The target was a bacterial cold-shock protein.

Target sequence: MSKGTVKWFNNQKGYGFICDEEGNDLFVHYSGIVSEMEYKTLKEGAEVEYEVSEGDKGPQAVNVKAV

Starting antibody Fv, with heavy (HC) and light (LC) chains each numbered sequentially: VH: EVKLEESGGGLVQPGGSMKLSCVASGFTLKNSIINWVRQSPEKGLEWVAEILVSAYPSGTHYAESVKGRFTISRDDSKSSVYLQMNNLRPEDTGIYYCTRLEHSYFDYWGQGTLVTVSA VL: DIVLTQSPASLAVSLGQRATISCRASESLGDNSRQRLNWFQQKPGQPPKLLIYSGSNLHSGVPARFSGSGSGTDFSLNIHPMEEDDIAMYFCQQTQGEEDTFGGGTKLEIK

Modelled complex:
């Protein structure tokens, strides 16, 4: 479990970045957002919890939810 | 220092093919989103294609005018992004820039490479 | 696609005076707190350079004489005081729609 703030999110394209507590940017795709709503989005500036999915291809945020 | 450097442009006949390269330095390419934007006197600036971070390999997007003809790809081991352009048309003529999407804006642009599609 | 209409197409301004460039969008580019409109400067033989993001935020290293304003569908770039280094083309860009689009550009000259 990690915490961060939504840096920006493009609703039309379905992706953006989260800024972690250390100031690093982490990619998020809408498929990694946990939401009851059909249309999964993030509001710029929202506080979120997430997990980091990491491998040879690099990190991204998954299981992202607003707090 | 962040740098993007395009190459591979030139003269090509309609229906031909060309592959552009964009070499990145000064940042970690695999964690970056790269776009191609072209510029011509007739149409001005036009977004062409986008490739998302390497962790999301299905993340390619294309302008409707190039969909099916252009393919964007990346090779992180060479710090490079490519644009394969097939079935070229005169209206594809222009200066092609690779640019980094930071936040929601293009913060660094290469110097561009000229593509001329002419009989 | 969202169409951006810039006006004027060409503008001549005396040194030290105010230059104002308009960009009008065919649809709203955001709400009161966030506007998905950027401004770029382009000098001959060079790539575009980011000046203003999200309607009114200065990009790092851009002089304070540049400012952006507006919301919804009507946006302006202001340059005051006008300096010789500001002779360039200026473009607006929207990032609200499915495809990014750019304005047609405004040529800024010294009167």
């Amino acid at each position: 479990m990690s915490k961060g703030t939504v840096k920006w999110f493009n609703n039309q394209k379905g992706y953006g970045f989260i800024c972690d507590e250390e100031g690093n940017d982490l990619f998020v795709h809408y498929s990694g957002i946990v939401s009851e709503m059909e249309y999964k989005t993030l509001k710029e500036g929202a506080e979120v919890e997430y997990e980091v999915s990491e491998g040879d291809k690099g990190p991204q945020a998954v299981n992202v939810k607003a707090v | 220092e962040v740098k993007l450097e395009e190459s591979g442009g030139g003269l090509v006949q309609p229906g031909g093919s060309m592959k552009l390269s964009c070499v990145a330095s000064g940042f970690t390419l695999k964690n970056s989103i790269i776009n191609w934007v072209r510029q011509s006197p007739e149409k001005g600036l036009e977004w062409v294609a986008e490739i998302l971070v390497s962790a999301y390999p299905s993340g390619t997007h294309y302008a409707e005018s190039v969909k099916g003809r252009f393919t964007i790809s990346r090779d992180d081991s060479k710090s490079s992004v490519y644009l394969q352009m097939n079935n070229l048309r005169p209206e594809d003529t222009g200066i092609y820039y690779c640019t980094r999407l930071e936040h929601s804006y293009f913060d660094y642009w290469g110097q561009g490479t000229l593509v001329t599609v002419s009989a | 696609d969202i169409v951006l209409t810039q006006s004027p197409a060409s503008l001549a301004v005396s040194l030290g005076q105010r230059a104002t460039i308009s960009c009008r969008a065919s649809e709203s580019l955001g709400d009161n707190s966030r506007q998905r409109l950027n401004w770029f400067q382009q000098k001959p033989g060079q790539p575009p350079k980011l000046l203003i993001y999200s309607g009114s935020n200065l990009h790092s290293g851009v002089p304070a004489r540049f400012s952006g304003s507006g919301s919804g569908t009507d946006f302006s770039l202001n340059i005051h005081p006008m300096e010789e280094d500001d002779i360039a083309m200026y473009f607006c860009q929207q990032t609200q729609g499915e495809e990014d689009t750019f304005g047609g550009g405004t040529k800024l000259e010294i009167k």

Every structure and effect described here was predicted computationally, not measured.

The first candidate was HC K30R, in CDR-H1, and its affinity probably sank far below that of the starting design, which served as the reference. The lysine had only grazed target K57, and with arginine the complex could no longer be modelled reliably. The charge was unchanged, and so marginal a contact did not explain the loss.

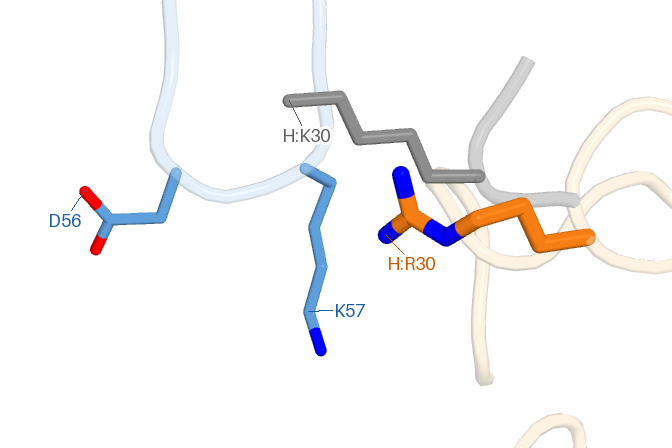
HC K30R beside target D56 and K57, with the old side chain in gray, the new one in orange and target residues in blue. In every panel, a dashed line is a polar contact in that particular model; the text follows the consensus of the predictions, so the two can differ.

For HC L52D, in CDR-H2, the computed outcome was strongly negative for binding. The leucine had rested against target Y15 and F27, whereas the aspartate candidate found no convincing binding mode. Burying a carboxylate against aromatic rings presumably cost it its hydration and offered little in return.

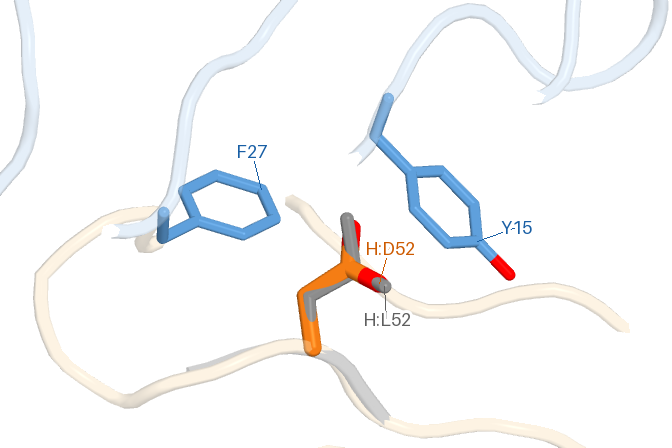
HC L52D, laid onto the reference pose, with target Y15 and F27.

Checked in silico, HC H103D in CDR-H3 looked like a downgrade. The histidine had lain against target K7 and W8. Aspartate kept those contacts, added a salt bridge to K7, and hydrogen-bonded to W8 through both side chain and backbone. The contacts alone would have suggested a gain; perhaps they did not repay the cost of desolvating the charge.

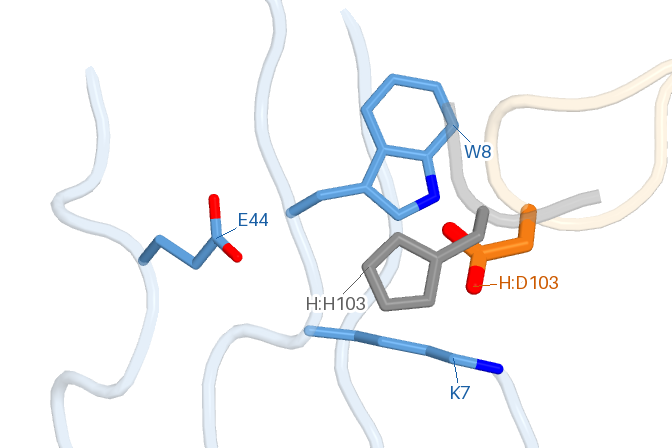
HC H103D with target K7, W8 and E44.

HC V53I, in CDR-H2, was predicted to leave the antibody binding much less tightly. Valine had sat against target F27, and the isoleucine candidate could not be placed with confidence. Since isoleucine is only a methylene larger and still hydrophobic, the position seemed sensitive to exact shape.

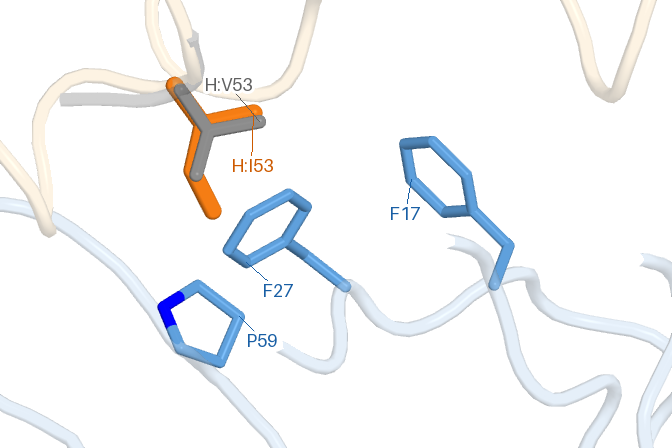
HC V53I, superposed on the reference pose, with target F17, F27 and P59.

With HC V53Q, predicted affinity fell far below the reference. The valine's contact with target F27 gave way to an uncertain complex. Glutamine is longer, polar and unbranched at the beta carbon, so it probably could not reproduce the compact fit against the ring.

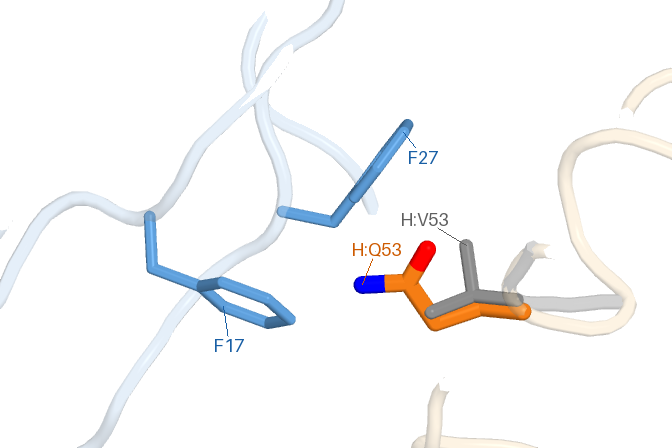
HC V53Q, laid onto the reference pose, with target F17 and F27.

Computed against the reference, HC Y56F in CDR-H2 came out positive for binding. Tyrosine had leaned on target F27 and H29 and made a hydrogen bond to H29. Phenylalanine gave up that bond but kept the packing, which suggested that the ring did the useful work and the hydroxyl cost more than it returned. This candidate became the reference.

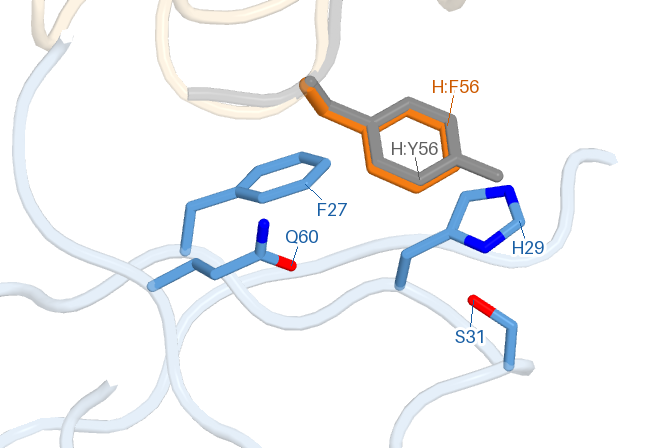
HC Y56F with target F27, H29, S31 and Q60.

On that background, HC S104G in CDR-H3 looked like a step down in the model. Serine had nestled against target W8, which glycine scarcely reached, and the salt bridge from HC E102 to target K7 also disappeared. Removing the side chain may have both opened a gap and loosened the loop.

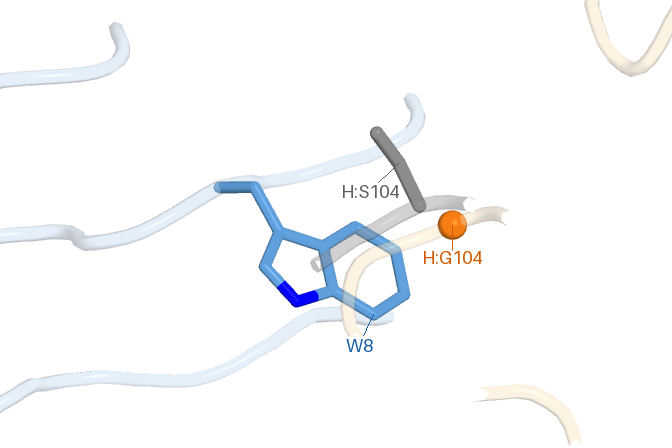
HC S104G with target W8.

HC S54V, in CDR-H2, was expected to leave the target less tightly held. Serine had fitted against target K57, but valine, though larger, made only glancing contact. HC L101 also lost its packing against target W8. A branched, nonpolar side chain may have suited this stretch of loop less well than a small polar one.

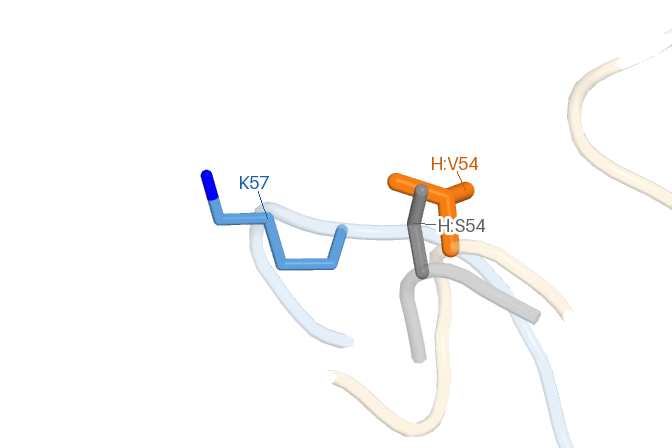
HC S54V with target K57.

The HC K30Q candidate's predicted affinity stayed about level with the reference. Where lysine had skimmed target D56, K57 and G58, glutamine settled against K57 and hydrogen-bonded to the backbone of D56 and K57, while HC L101 slipped off target W8. Hydrogen bonds at an interface rim often just replace bonds to water, which may be why they brought no net gain. The edit was not kept.

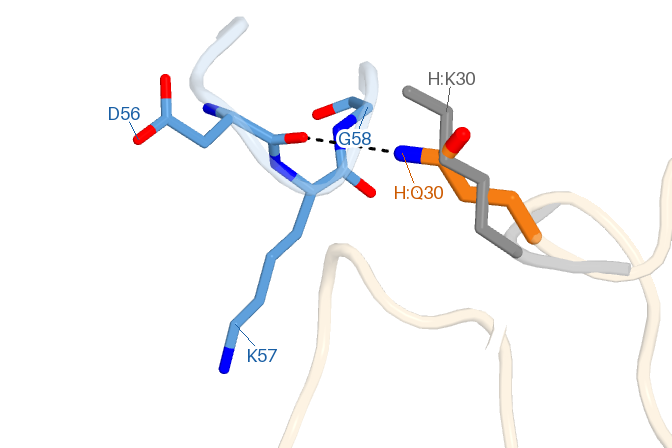
HC K30Q with target D56, K57 and G58.

For HC E50I, in CDR-H2, the calculation came out heavily negative for binding. Glutamate had both lain against target Y15 and hydrogen-bonded to it. Isoleucine hardly met the tyrosine, and the contact between HC L101 and target W8 went too. The likeliest reading was that target Y15 needed a polar partner here, in addition to the hydrophobic residues around its ring.

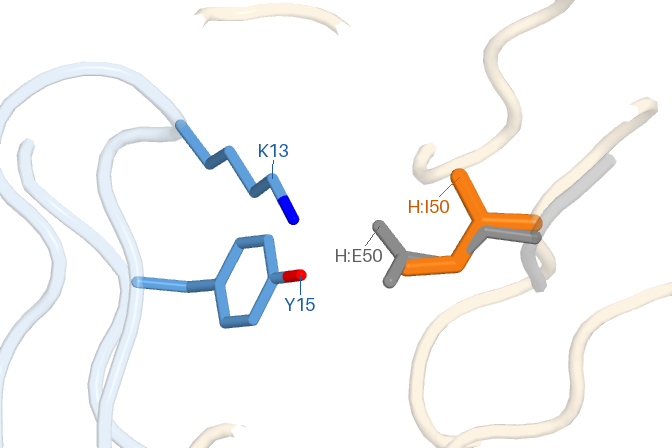
HC E50I with target K13 and Y15.

In silico, HC V53S looked like a severe downgrade. With serine replacing the valine that had met target F27, no dependable arrangement emerged. A smaller side chain had now fared as badly as the larger ones, implying that both valine's shape and its nonpolar surface mattered.

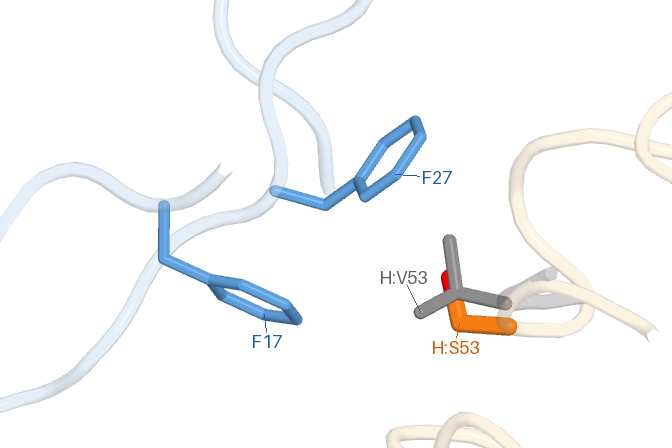
HC V53S, superposed on the reference pose, with target F17 and F27.

LC R34N, in CDR-L1, was predicted to leave binding about as tight as before. Arginine had run alongside target E44 and formed a salt bridge with it, while asparagine only brushed it. That ion pair apparently contributed little, as is common for those exposed to solvent. The reference kept its arginine.

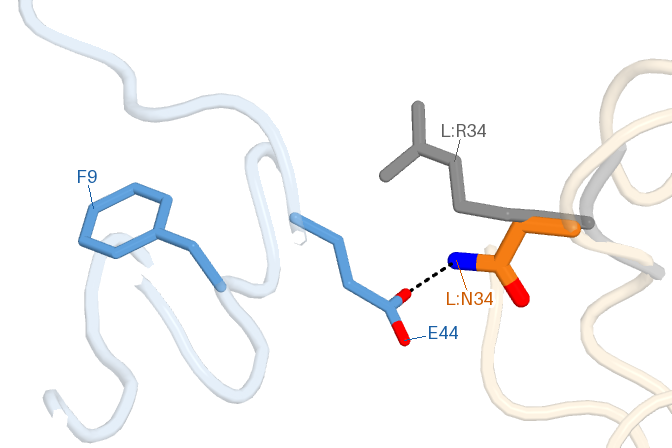
LC R34N with target F9 and E44.

With HC N31S, in CDR-H1, modelled affinity remained close to the reference. Asparagine had been at the fringe of target F17 and P59, and serine retained only a faint contact with F17. Elsewhere HC V53 gained packing against target F17, while HC S54, L101 and H103 lost theirs against target K57, W8 and K7, respectively. These shifts either cancelled or mattered little, and the edit was left behind.

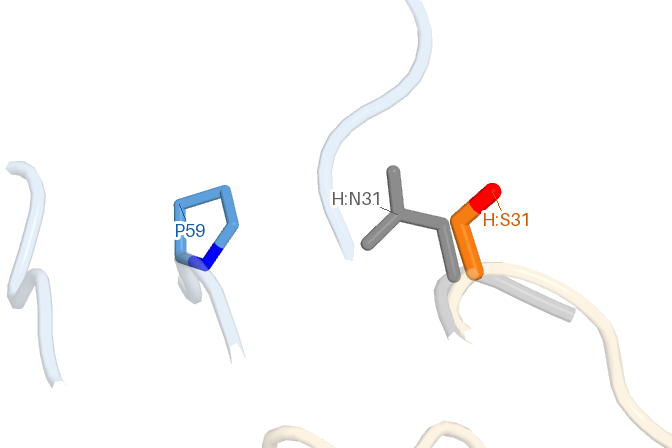
HC N31S with target P59.

The computed effect of HC F56L was sharply negative for binding. Leucine still lay against target F27 and H29, as phenylalanine had; HC A55 gained packing against target Q60, and HC L101 lost it against target W8. Those changes did not account for so large a drop. Taken with the tyrosine result, it suggested that a flat, nonpolar ring matched the target's rings in a way an aliphatic branch could not.

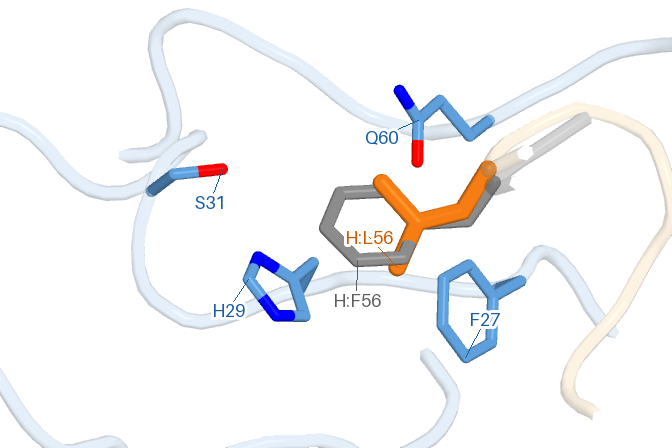
HC F56L with target F27, H29, S31 and Q60.

When modelled, LC E98L in CDR-L3 looked like an upgrade. Both glutamate and leucine merely skirted target Q12 and K13, so the benefit was probably indirect. LC D31 gained hydrogen bonds to the side chain and backbone of target N11, and HC A55 closed against target Q60. The HC L101 contact with target W8 and the HC E102 salt bridge to target K7 were lost, so neither seemed essential. Removing the charge may have let the light chain loops seat better. The edit joined HC Y56F in the reference.

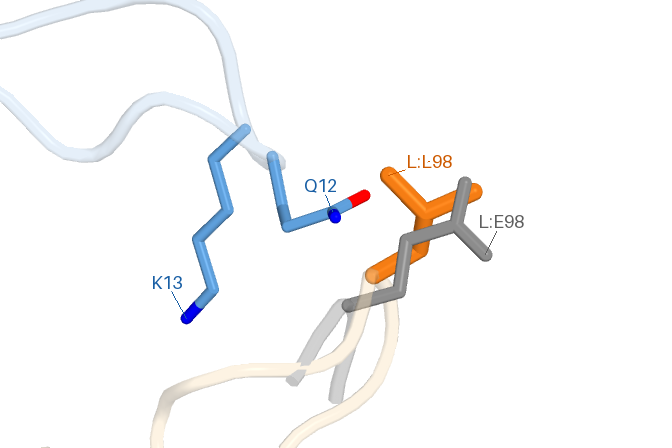
LC E98L with target Q12 and K13.

LC R36W, in CDR-L1, was predicted to leave the antibody binding more tightly. Arginine had hydrogen-bonded to the backbone of target F9, rested on N10 and formed a salt bridge with E44. Tryptophan traded the polar bonds for packing across target W8, F9 and N10. Nearby, LC T95 gained a backbone hydrogen bond to target K13 and LC Q96 came against target Q12, though LC D31 lost its bond to the backbone of target N11. The broad indole plausibly covered this partly aromatic surface better than a flexible, charged side chain, and the edit was kept.

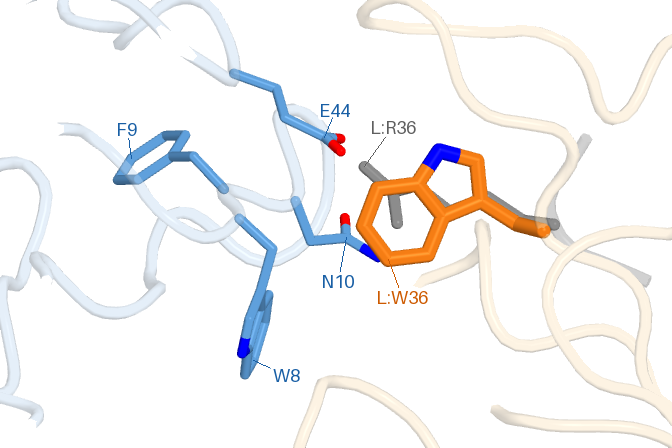
LC R36W with target W8, F9, N10 and E44.

The best design overall was HC Y56F/LC E98L/LC R36W, predicted to bind far better than the starting antibody, with a confidently modelled interface.

Final sequence: VH: EVKLEESGGGLVQPGGSMKLSCVASGFTLKNSIINWVRQSPEKGLEWVAEILVSAFPSGTHYAESVKGRFTISRDDSKSSVYLQMNNLRPEDTGIYYCTRLEHSYFDYWGQGTLVTVSA VL: DIVLTQSPASLAVSLGQRATISCRASESLGDNSRQWLNWFQQKPGQPPKLLIYSGSNLHSGVPARFSGSGSGTDFSLNIHPMEEDDIAMYFCQQTQGLEDTFGGGTKLEIK

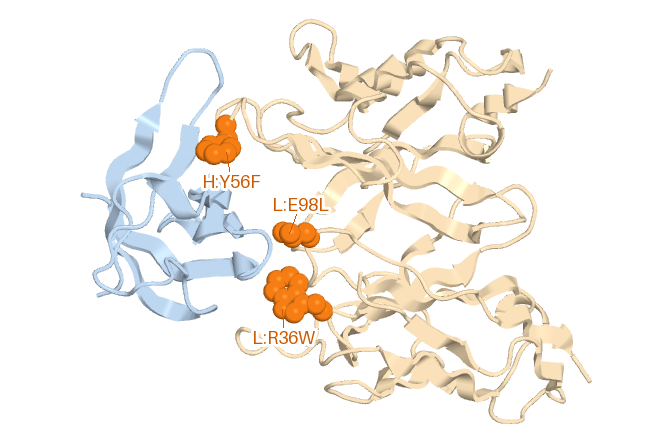
The whole final complex, with the target in pale blue, the antibody in pale orange and the side chains of HC Y56F/LC E98L/LC R36W as orange spheres.

Overall, the predictions favored a closely fitted nonpolar cover over the target's aromatic residues W8, Y15, F17 and F27. HC I33 and L101 contributed to it but were never varied. The positions that were varied preferred leucine at HC 52, specifically valine at HC 53, an aromatic ring without a hydroxyl at HC 56, and a broad ring at LC 36. Polar side chains were favored at particular sites: glutamate at HC 50 to bond with target Y15, serine at HC 54 and HC 104, and histidine over aspartate at HC 103. At the edge, leucine did better than glutamate at LC 98, and HC 30 accepted lysine or glutamine but not arginine.

The edits to avoid, by these predictions, were those that put a new charge against the aromatic patch, resized HC V53, or removed the ring at HC 56 or the hydrogen bond from HC E50. Extra hydrogen bonds and salt bridges were, on their own, a poor guide to predicted affinity.